# Tyrosines, a Helix and a Histidine Loop: Redesigning an Antibody Against a Marinomonas STAS/SEC14 Protein

The surface covered here belongs to a STAS/SEC14 domain-containing protein from an unclassified Marinomonas. It is mixed ground: helices offer a greasy patch broken by acidic residues, and beside them run a cysteine- and histidine-containing loop and a short stretch of strand. The binder is an antibody Fv, a heavy and a light variable domain. The structures are computed, and so is every statement about binding: all of it comes from a structure prediction model, none from a laboratory test.

Target: MAFSLAREENNIIKVVFNDAVDFQQRVAAVDQVCQLVQEGEVVKLLVDLSHFENLMTLEEQEKFGIYLASQDELENAKVASVTAHACSENVIVEAVAFTNGYQVVNFHSLKDAQAWLLGEFN

Starting design: VH: EVKLEESGGGLVQPGGSMKLSCAASGFIFNYFYMNWVRQSPEKGLEWVAEINNVSPFAAIYYAESVKERFTILRDDSKSSVYLQMNSLRAEDTGIYYCSRPGLQGSSDPEYSKDVWGAGTTVTVSS VL: DIQMTQSPTSLSASVGETVTITCRTSENVDNYLTWYQQKQGKSPQVLVYNANKLEDGVPSRFSGSGSGTQYSLKINSLQPEDFGTYYCQHNEEYPLTFGGGTKLEIK

The predicted pose of the binder on its target:
Amino acid sequence: MAFSLAREENNIIKVVFNDAVDFQQRVAAVDQVCQLVQEGEVVKLLVDLSHFENLMTLEEQEKFGIYLASQDELENAKVASVTAHACSENVIVEAVAFTNGYQVVNFHSLKDAQAWLLGEFN
Amino acid sequence: EVKLEESGGGLVQPGGSMKLSCAASGFIFNYFYMNWVRQSPEKGLEWVAEINNVSPFAAIYYAESVKERFTILRDDSKSSVYLQMNSLRAEDTGIYYCSRPGLQGSSDPEYSKDVWGAGTTVTVSS
Amino acid sequence: DIQMTQSPTSLSASVGETVTITCRTSENVDNYLTWYQQKQGKSPQVLVYNANKLEDGVPSRFSGSGSGTQYSLKINSLQPEDFGTYYCQHNEEYPLTFGGGTKLEIK
């Protein structure tokens, strides 16, 4: 399975990718997150990319960034991505989403990402 | 053509301040993290700082030797990255390079390639 | 911080010889290691990334190998343009430390 998804005790929605991941799987993950969003919720989303292999082309990454930014359920979400290495494979997605008004912040540890999502620093 | 051009170096006294600039061209600037790396005869190459592509919320990382004295900044509207250097010390003397690290996993060779500027020289001397 | 130890610090060799430069890391860098060449008066240029992948345009006489905490750059059949300084760097975690460099000089 390319990803797992759960709402954690601290109310963070966590998505974990573990294998080769294509455009359709990234879209499916976003769709499943949107299904978990409760009415009026300001979503805190943690996307763990530390073990994924990115199969998206540049054009697909641009298209996905736009798709992510267009989801009404995530309009005011706080989104953290986690990569294990200094050079992020999610950078294009993050840049395109930001250009379309959607904030994604990248971290290199789960601890820092969780702290940011919980308001422990900005 | 992908280019990085550093400027702003020169002579400064210990305890002084200086701001370096790096102008980028030939690529989609906000797709990349940006780095400062410095070089001295004594220490060789030394990574200084990195800034994420999503400002002002971008993650920022510093070498311990410069933490709390240096500030990396980016301005995507000018395709530029900056290094504000305060409380300068003799050991900060060197050539300062701006670099664009390549994107891992990119199928586009131009995006996977590291790009470096020619450098700008900072001399901290009394 | 991950410490990067290059050896040798300097090396004299003749055109046509084969040389090997090593980089030892204080922690596993999981092949997130880059080899740079720097010629006199120029900025560094990538030769090998991810420990063993040759950058486009780099001659096949260069090769990288290793894993874990021990990595090597091998240069077969040295050419006059190969003389300069070589650095390793990891990008496993911050800070992105460099090795101390290896100066390769003509004998």

Residues are numbered sequentially along each chain. Binder residues carry the prefix H: or L:, and target residues carry none.

In the starting model, H:Tyr31 sits at the center of the helical patch, touching Glu62, Ile92, Ala95 and Val96 and hydrogen-bonding to Glu62. H:Tyr33 reaches Ser88, Val91 and Asn106, while H:Val54 meets Glu94 and Phe98. H:Leu103 covers Ile92, and H:Tyr111 covers Leu58. On the light chain, L:Tyr94 lies against Ala86 and His108, with L:Leu96 also on Ala86. Each round below changed two residues of the current lead.

**Round 1.** The mutations were H:Phe57 to Tyr, in CDR-H2, and H:Gln104 to Pro, in CDR-H3. Phe57 had rested on Gln103, and Gln104 on Glu89. The predicted effect was close to nil, so the starting design remained the current lead. Tyr57 lost its lasting contact, while Pro104 touched Cys87 as well as Glu89. One small loss and one small gain may have canceled out.

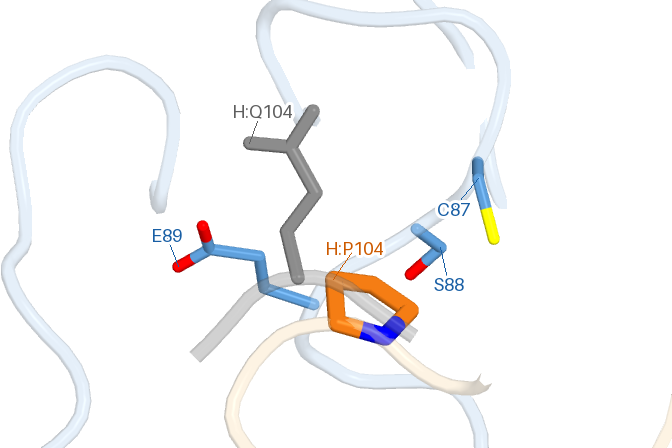
H:Gln104 to Pro, with the old side chain in gray, the new one in orange, and target residues Cys87, Ser88 and Glu89 in blue. These views use one predicted model apiece and draw its polar contacts as dashes; some don't hold up in repeat predictions, and the text doesn't count them.

**Round 2.** H:Tyr31 to Lys came with H:Tyr111 to Leu. Tyr31 held the helical patch and its hydrogen bond to Glu62; Tyr111, in CDR-H3, covered Leu58. The pair was predicted to bind far worse, and the lead stood. The model could not place either new residue reliably, so there are no new contacts to read. Lysine could in principle attract Glu62, but it lacks the ring that lay over Ile92, Ala95 and Val96, which may be part of the reason.

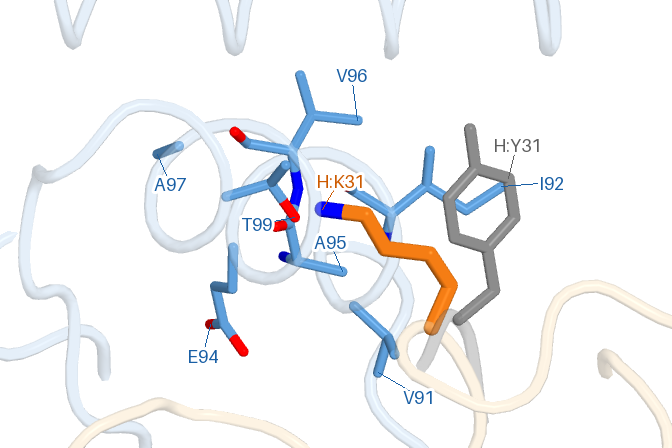
H:Tyr31 to Lys, laid onto the earlier design's pose, near Val91, Ile92, Ala95 and Val96.

**Round 3.** H:Phe57 to Tyr returned, now with H:Gly105 to Ile in CDR-H3. Phe57 still lay on Gln103, and Gly105 only skimmed Asn54 and Glu89. This pair was computed to be favorable, and it became the current lead. The contacts do not explain why: Tyr57 again had no lasting partner, and Ile105 merely brushed Gln61. Since the Phe57 change had also been present in a neutral pair, Ile105 may matter, but nothing here isolates it.

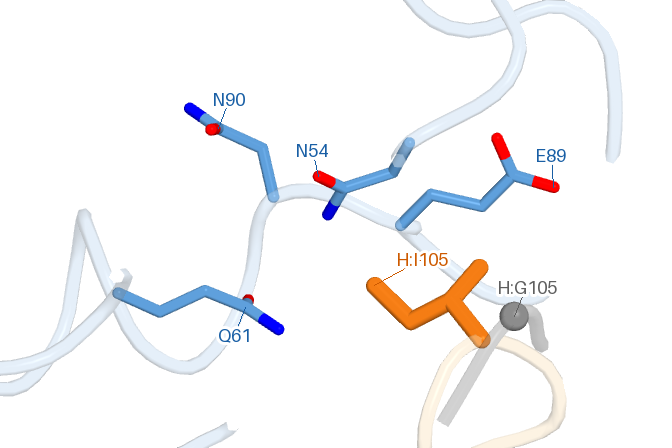
H:Gly105 to Ile, with Asn54, Gln61, Glu89 and Asn90 of the target.

**Round 4.** H:Tyr31 to Asn was joined by L:Tyr32 to His. Tyr31 kept its role on the helices, and L:Tyr32, in CDR-L1, lay against His85. The pair was predicted to impair binding severely, so the lead was unchanged. Neither replacement could be positioned with confidence. Asparagine is polar but small, and probably cannot cover the nonpolar surface that tyrosine did.

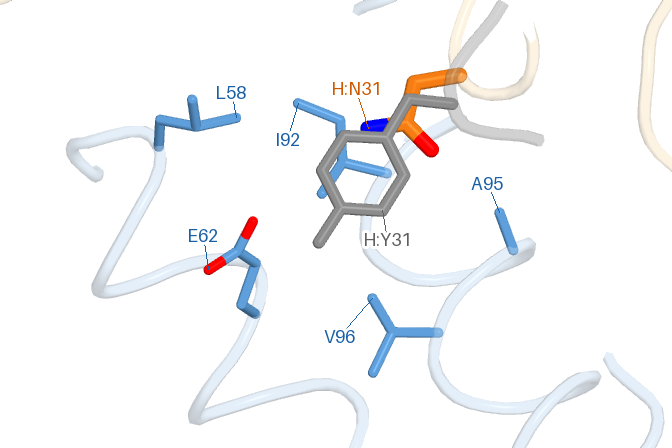
H:Tyr31 to Asn, beside Leu58, Glu62, Ile92, Ala95 and Val96.

**Round 5.** The mutations were H:Asn30 to Leu, in CDR-H1, and H:Glu110 to Lys, in CDR-H3. Asn30 hydrogen-bonded to Thr99, while Glu110 had no lasting contact. The predicted effect was neutral, and the lead did not move. Leu30 gave up the hydrogen bond and settled on Ala95 instead; Lys110 stayed without a partner. Trading a polar contact for a nonpolar one may have come out even.

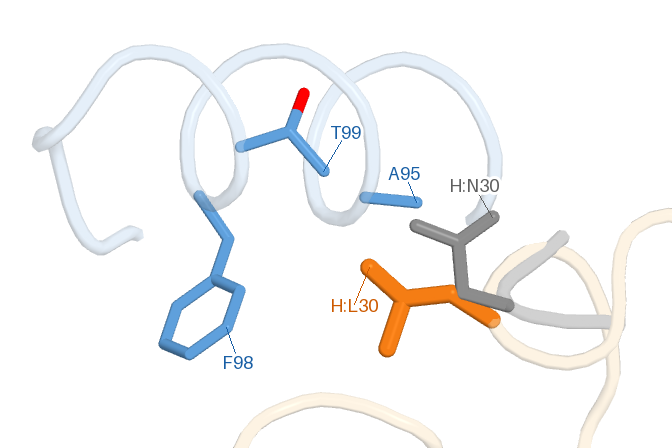
H:Asn30 to Leu, with Ala95, Phe98 and Thr99 of the target.

**Round 6.** H:Tyr31 to Arg was paired with L:Tyr94 to Met. Tyr31 still spanned the helical patch, and L:Tyr94, in CDR-L3, touched Ala86 and His108 while its side chain hydrogen-bonded to the backbone of Ala86. The predicted effect was strongly negative, and the lead was kept. Again the model offered no dependable placement. Two tyrosines were lost together, so the damage cannot be divided between them.

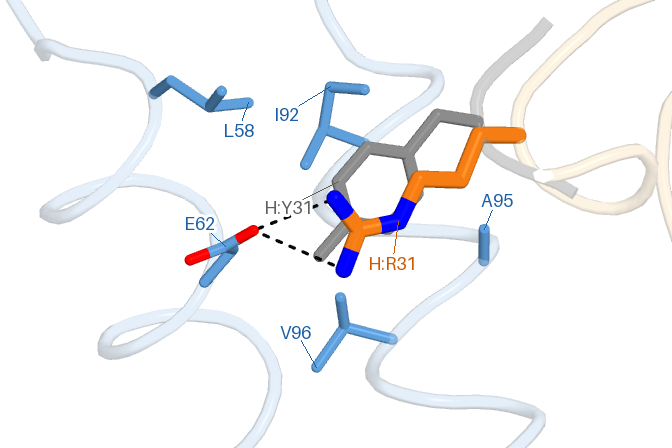
H:Tyr31 to Arg, near Leu58, Glu62, Ile92, Ala95 and Val96.

**Round 7.** H:Tyr33 to Leu came with L:Tyr94 to Ile. Tyr33, in CDR-H1, lay on Cys87, Ser88 and Val91; L:Tyr94 held Ala86 and His108. The pair was predicted to bind worse, leaving the lead in place. Leu33 made only light contact with the same three residues, and L:Ile94 moved to His85. Nearby, L:Tyr32 picked up Ala84 and L:Asn91 picked up His85, apparently without making up the difference. Both new side chains are smaller and lack a hydroxyl, a likely handicap.

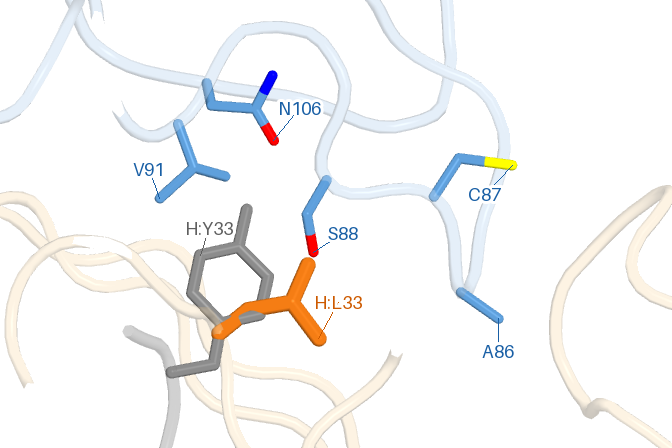
H:Tyr33 to Leu, with Ala86, Cys87, Ser88, Val91 and Asn106.

**Round 8.** H:Tyr33 to Arg was tried with H:Ser55 to Gly, in CDR-H2. Tyr33 covered Cys87, Ser88 and Val91, while Ser55 lightly met Phe98 and Gln103. The pair was computed to leave binding about where it was, and the lead stayed. Arg33 kept only Cys87, and Gly55 only a faint touch on Phe98. L:Glu92, however, gained a hydrogen bond to His85, which may have offset the loss.

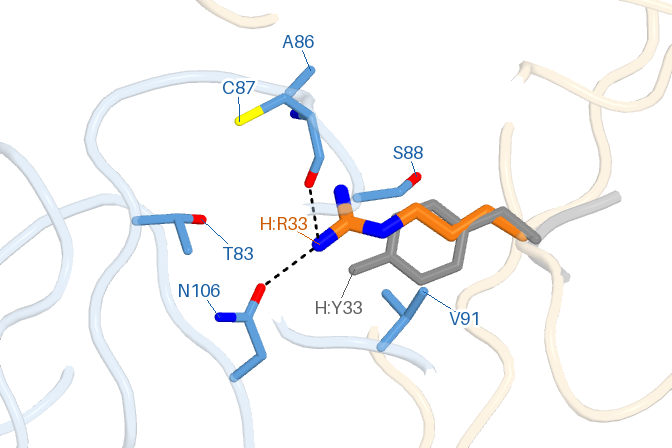
H:Tyr33 to Arg, with Thr83, Ala86, Cys87, Ser88, Val91 and Asn106.

**Round 9.** H:Ile28 to Gln and H:Tyr31 to Phe both fell in CDR-H1. Ile28 just reached Glu62, and Tyr31 both touched and hydrogen-bonded to it. This pair was computed to be unfavorable, so the lead held. Gln28 lost its light contact. Phe31 stayed on Leu58, Ile92, Ala95 and Val96 but no longer met Glu62. Phenylalanine has no hydroxyl, and the missing hydrogen bond is a plausible cause.

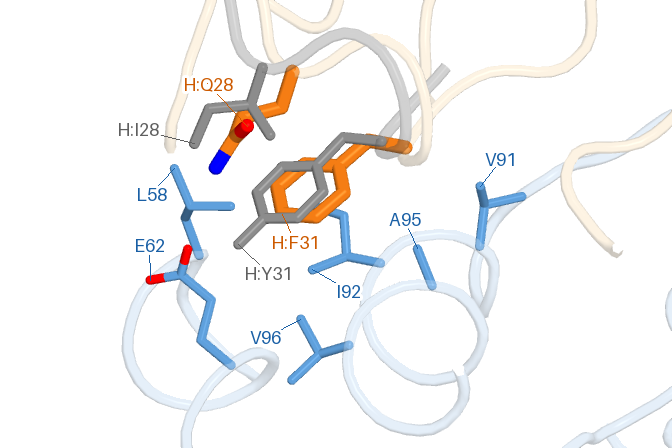
H:Tyr31 to Phe and H:Ile28 to Gln, around Leu58, Glu62, Val91, Ile92, Ala95 and Val96.

**Round 10.** On the light chain, L:Tyr32 became Leu and L:Asn91 became Met. Tyr32 lay on His85, and Asn91, in CDR-L3, skimmed His85 and Ala86. No real change in binding was predicted, and the lead was retained. Leu32 touched His85 more weakly, and Met91 met only Ala86. The contacts given up were probably minor ones.

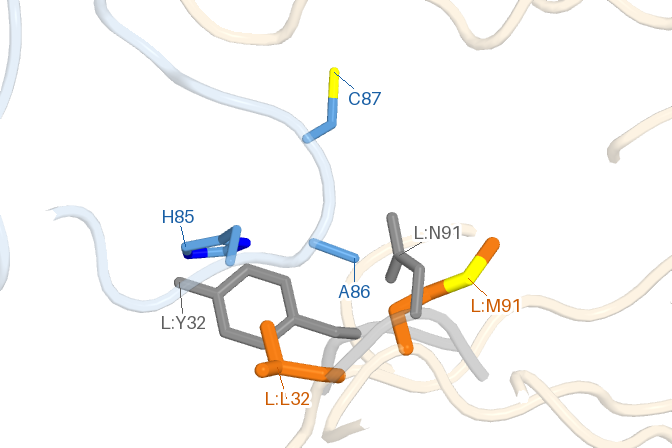
L:Tyr32 to Leu and L:Asn91 to Met, with His85, Ala86 and Cys87.

**Round 11.** H:Tyr31 to Phe came back with H:Ser55 to Asn. Tyr31 had its usual helical contacts and its hydrogen bond to Glu62; Ser55 had light ones to Phe98 and Gln103. The pair was predicted to bind worse, and the lead was not replaced. Phe31 still covered Leu58, Glu62, Ile92, Ala95 and Val96, and Asn55 kept a trace of Gln103. With the packing nearly intact, the lost hydrogen bond is again the likelier suspect, though Asn55 cannot be excluded.

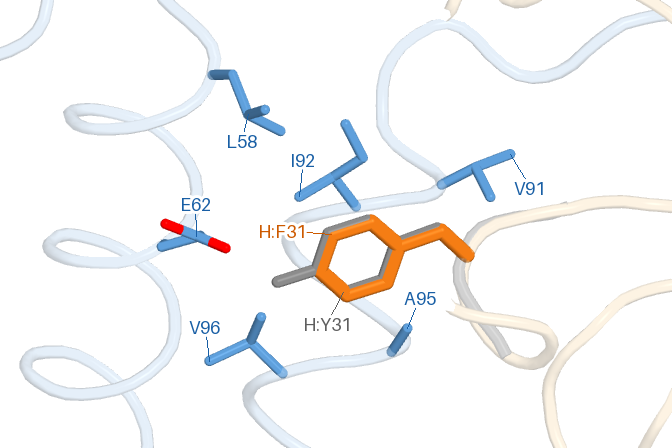
H:Tyr31 to Phe, with Leu58, Glu62, Val91, Ile92, Ala95 and Val96.

**Round 12.** H:Asn30 to Leu was combined with H:Ser55 to Gly. Asn30 hydrogen-bonded to Thr99, and Ser55 slightly touched Phe98 and Gln103. The pair was predicted to improve binding and became the current lead. Leu30 settled on Ala95, Gly55 kept its slight contacts, and L:Glu92 gained a hydrogen bond to His85. A nonpolar side chain suits Ala95, but each mutation had earlier sat in a neutral pair, so the gain belongs to the combination.

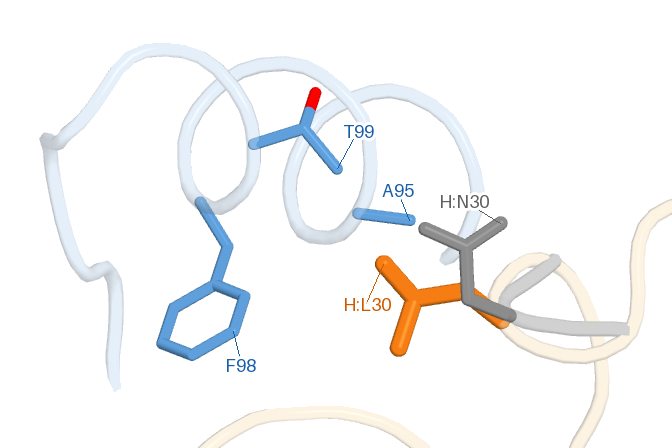
H:Asn30 to Leu, with Ala95, Phe98 and Thr99.

**Round 13.** H:Leu103 to Tyr, in CDR-H3, was matched with L:Tyr32 to Ser. Leu103 covered Val91 and Ile92; L:Tyr32 both touched and hydrogen-bonded to His85. The predicted effect was negative, and the lead remained. Tyr103 kept Val91 but lost Ile92, while Ser32 kept the hydrogen bond without the packing. L:Leu96 regained Ala86. Serine's small size may explain part of the loss.

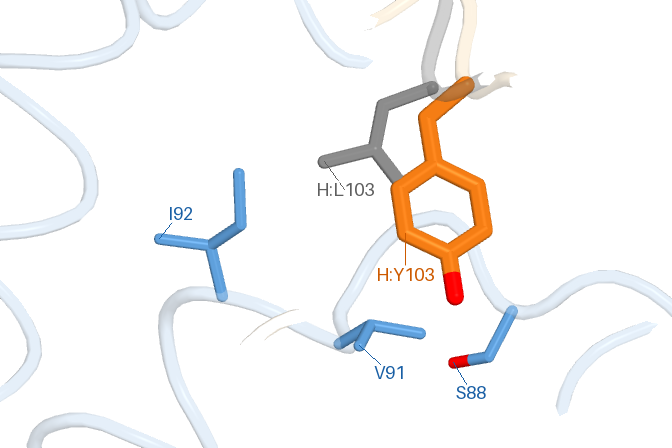
H:Leu103 to Tyr, with Ser88, Val91 and Ile92.

**Round 14.** H:Tyr31 to Phe was joined by L:Tyr94 to Thr. Tyr31 spanned Leu58, Glu62, Ile92, Ala95 and Val96, with its hydrogen bond to Glu62; L:Tyr94 lay on Ala86 and His108. The pair was computed to be highly unfavorable, and the lead survived. The whole pose shifted. Phe31 kept only Ile92 and Ala95, and L:Thr94 hardly met His85. H:Tyr33 and H:Glu50 found new hydrogen bonds, to Asn106 and His85, but H:Tyr111 lost Leu58. Removing one hydroxyl and one aromatic ring together may have loosened both ends.

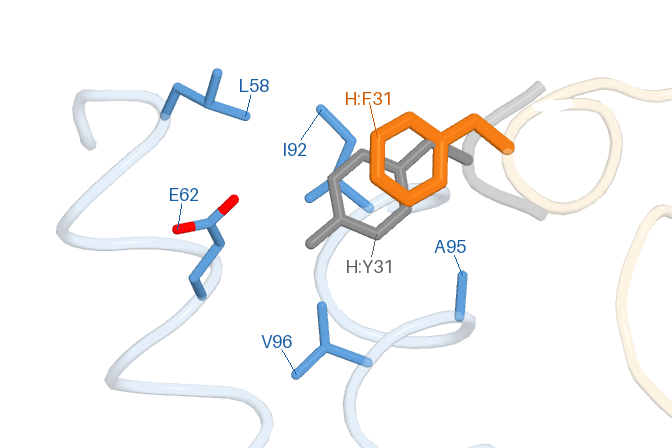
H:Tyr31 to Phe, beside Leu58, Glu62, Ile92, Ala95 and Val96.

**Round 15.** H:Asn52 to Gly, in CDR-H2, came with L:Asn91 to Lys. Asn52 scarcely met Asn106, and L:Asn91 lightly touched His85, Ala86 and Cys87. The pair was predicted to bind better and took over as the current lead. Gly52 had no lasting contact. L:Lys91 and L:Glu92 each formed a backbone-to-backbone hydrogen bond with Ala86, and the L:Tyr94 side chain bonded to the backbone of Cys87, though H:Tyr33 lost Ser88. The added hydrogen bonds are the likely benefit; neither mutation can be credited alone.

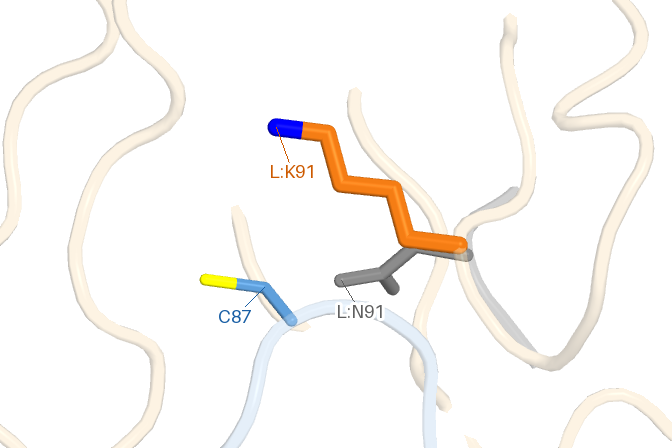
L:Asn91 to Lys, with Cys87 of the target.

**Round 16.** L:Glu92 to Tyr and L:Tyr94 to Glu were neighbors in CDR-L3. Glu92 hydrogen-bonded to His85 and, through its backbone, to Ala86; Tyr94 held Ala86, His108 and the backbone of Cys87. The predicted effect was negligible, so the lead was kept. Tyr92 lay on His85 and retained the backbone bond, while Glu94 touched Ala86 and hydrogen-bonded to His108. L:Lys91 lost its bond to Ala86. Both new residues can plausibly engage a histidine, one by its ring and one by its acid, which may account for the balance.

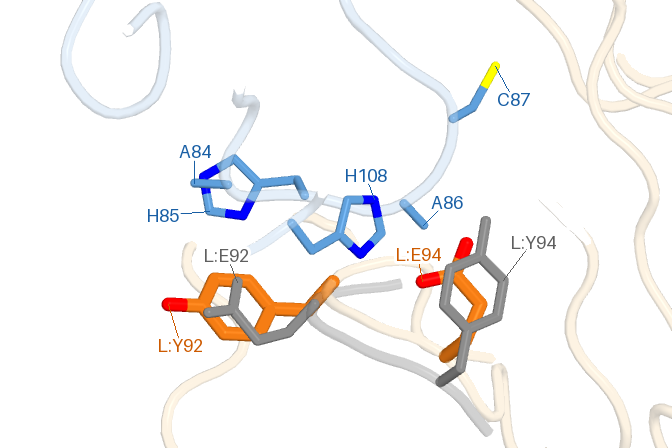
L:Tyr94 to Glu and L:Glu92 to Tyr, with Ala84, His85, Ala86, Cys87 and His108.

**Round 17.** H:Asn53 to Phe and H:Gly55 to Asn both changed CDR-H2. Asn53 brushed Val91 and Ala95, and Gly55 brushed Phe98. Predicted binding stayed level, and the lead did not change. Phe53 spread over Val91, Glu94, Ala95 and Phe98. Asn55 reached Phe98 and hydrogen-bonded to Gln103 and Val104. But H:Val54 lost Glu94 and Phe98, and H:Tyr57 lost Gln103, so the loop probably exchanged contacts more than it added them.

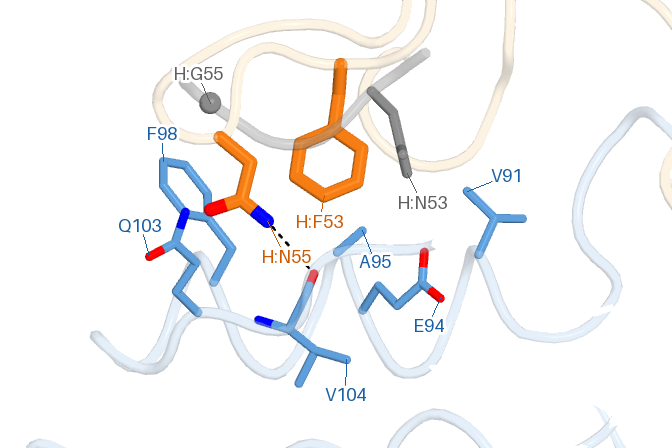
H:Asn53 to Phe and H:Gly55 to Asn, with Val91, Glu94, Ala95, Phe98, Gln103 and Val104.

The overall best is therefore the lead from round 15, predicted to bind far better than the starting design. It carries H:Asn30 to Leu, H:Asn52 to Gly, H:Ser55 to Gly, H:Phe57 to Tyr, H:Gly105 to Ile and L:Asn91 to Lys.

Final design: VH: EVKLEESGGGLVQPGGSMKLSCAASGFIFLYFYMNWVRQSPEKGLEWVAEIGNVGPYAAIYYAESVKERFTILRDDSKSSVYLQMNSLRAEDTGIYYCSRPGLQISSDPEYSKDVWGAGTTVTVSS VL: DIQMTQSPTSLSASVGETVTITCRTSENVDNYLTWYQQKQGKSPQVLVYNANKLEDGVPSRFSGSGSGTQYSLKINSLQPEDFGTYYCQHKEEYPLTFGGGTKLEIK

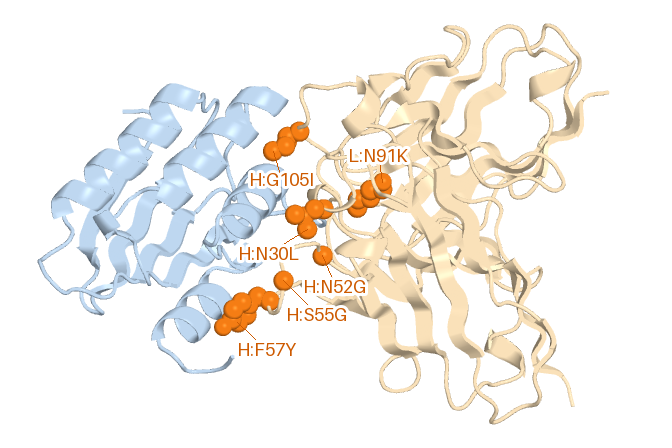
The whole final complex, with the target in pale blue, the binder in pale orange, and the side chains that differ from the start as orange spheres.

**What this target wants from a binder**

The predictions favor a tyrosine at H:31 above all. Its ring covers Leu58, Ile92, Ala95 and Val96, and it hydrogen-bonds to Glu62. Lys, Arg, Asn and Phe all came out worse there, always alongside a second mutation. Opposite charge to Glu62 was no substitute, and a ring without the hydroxyl fell short.

Around that center, the predictions favor nonpolar side chains: leucine at H:30 against Ala95, valine at H:54 against Phe98, and leucine at H:103 over Val91 and Ile92. Tyrosine at H:57 is compatible with a strong design, and in the final model it reaches Gln103, Val105 and Trp116. H:33 is less strict: Tyr is in the best design, Arg was neutral in its pair, and Leu appeared in a worse one.

The loop from His85 to Cys87, with His108 nearby, favors side chains that can hydrogen-bond or stack. At L:94, Tyr serves well and Glu was tolerated beside L:Tyr92, whereas Met, Ile and Thr appeared only in losing pairs, each with a heavy-chain tyrosine also replaced. L:32 tolerated Leu in one pair, while Ser sat in a worse one. Backbone hydrogen bonds from L:91 and L:92 to Ala86 accompany the best prediction.

What to avoid, then, is giving up the H:31 tyrosine, or trading L:Tyr94 for a side chain that cannot hydrogen-bond or reach His108. Extra bulk in CDR-H2 is no sure gain either, since new contacts there can displace old ones.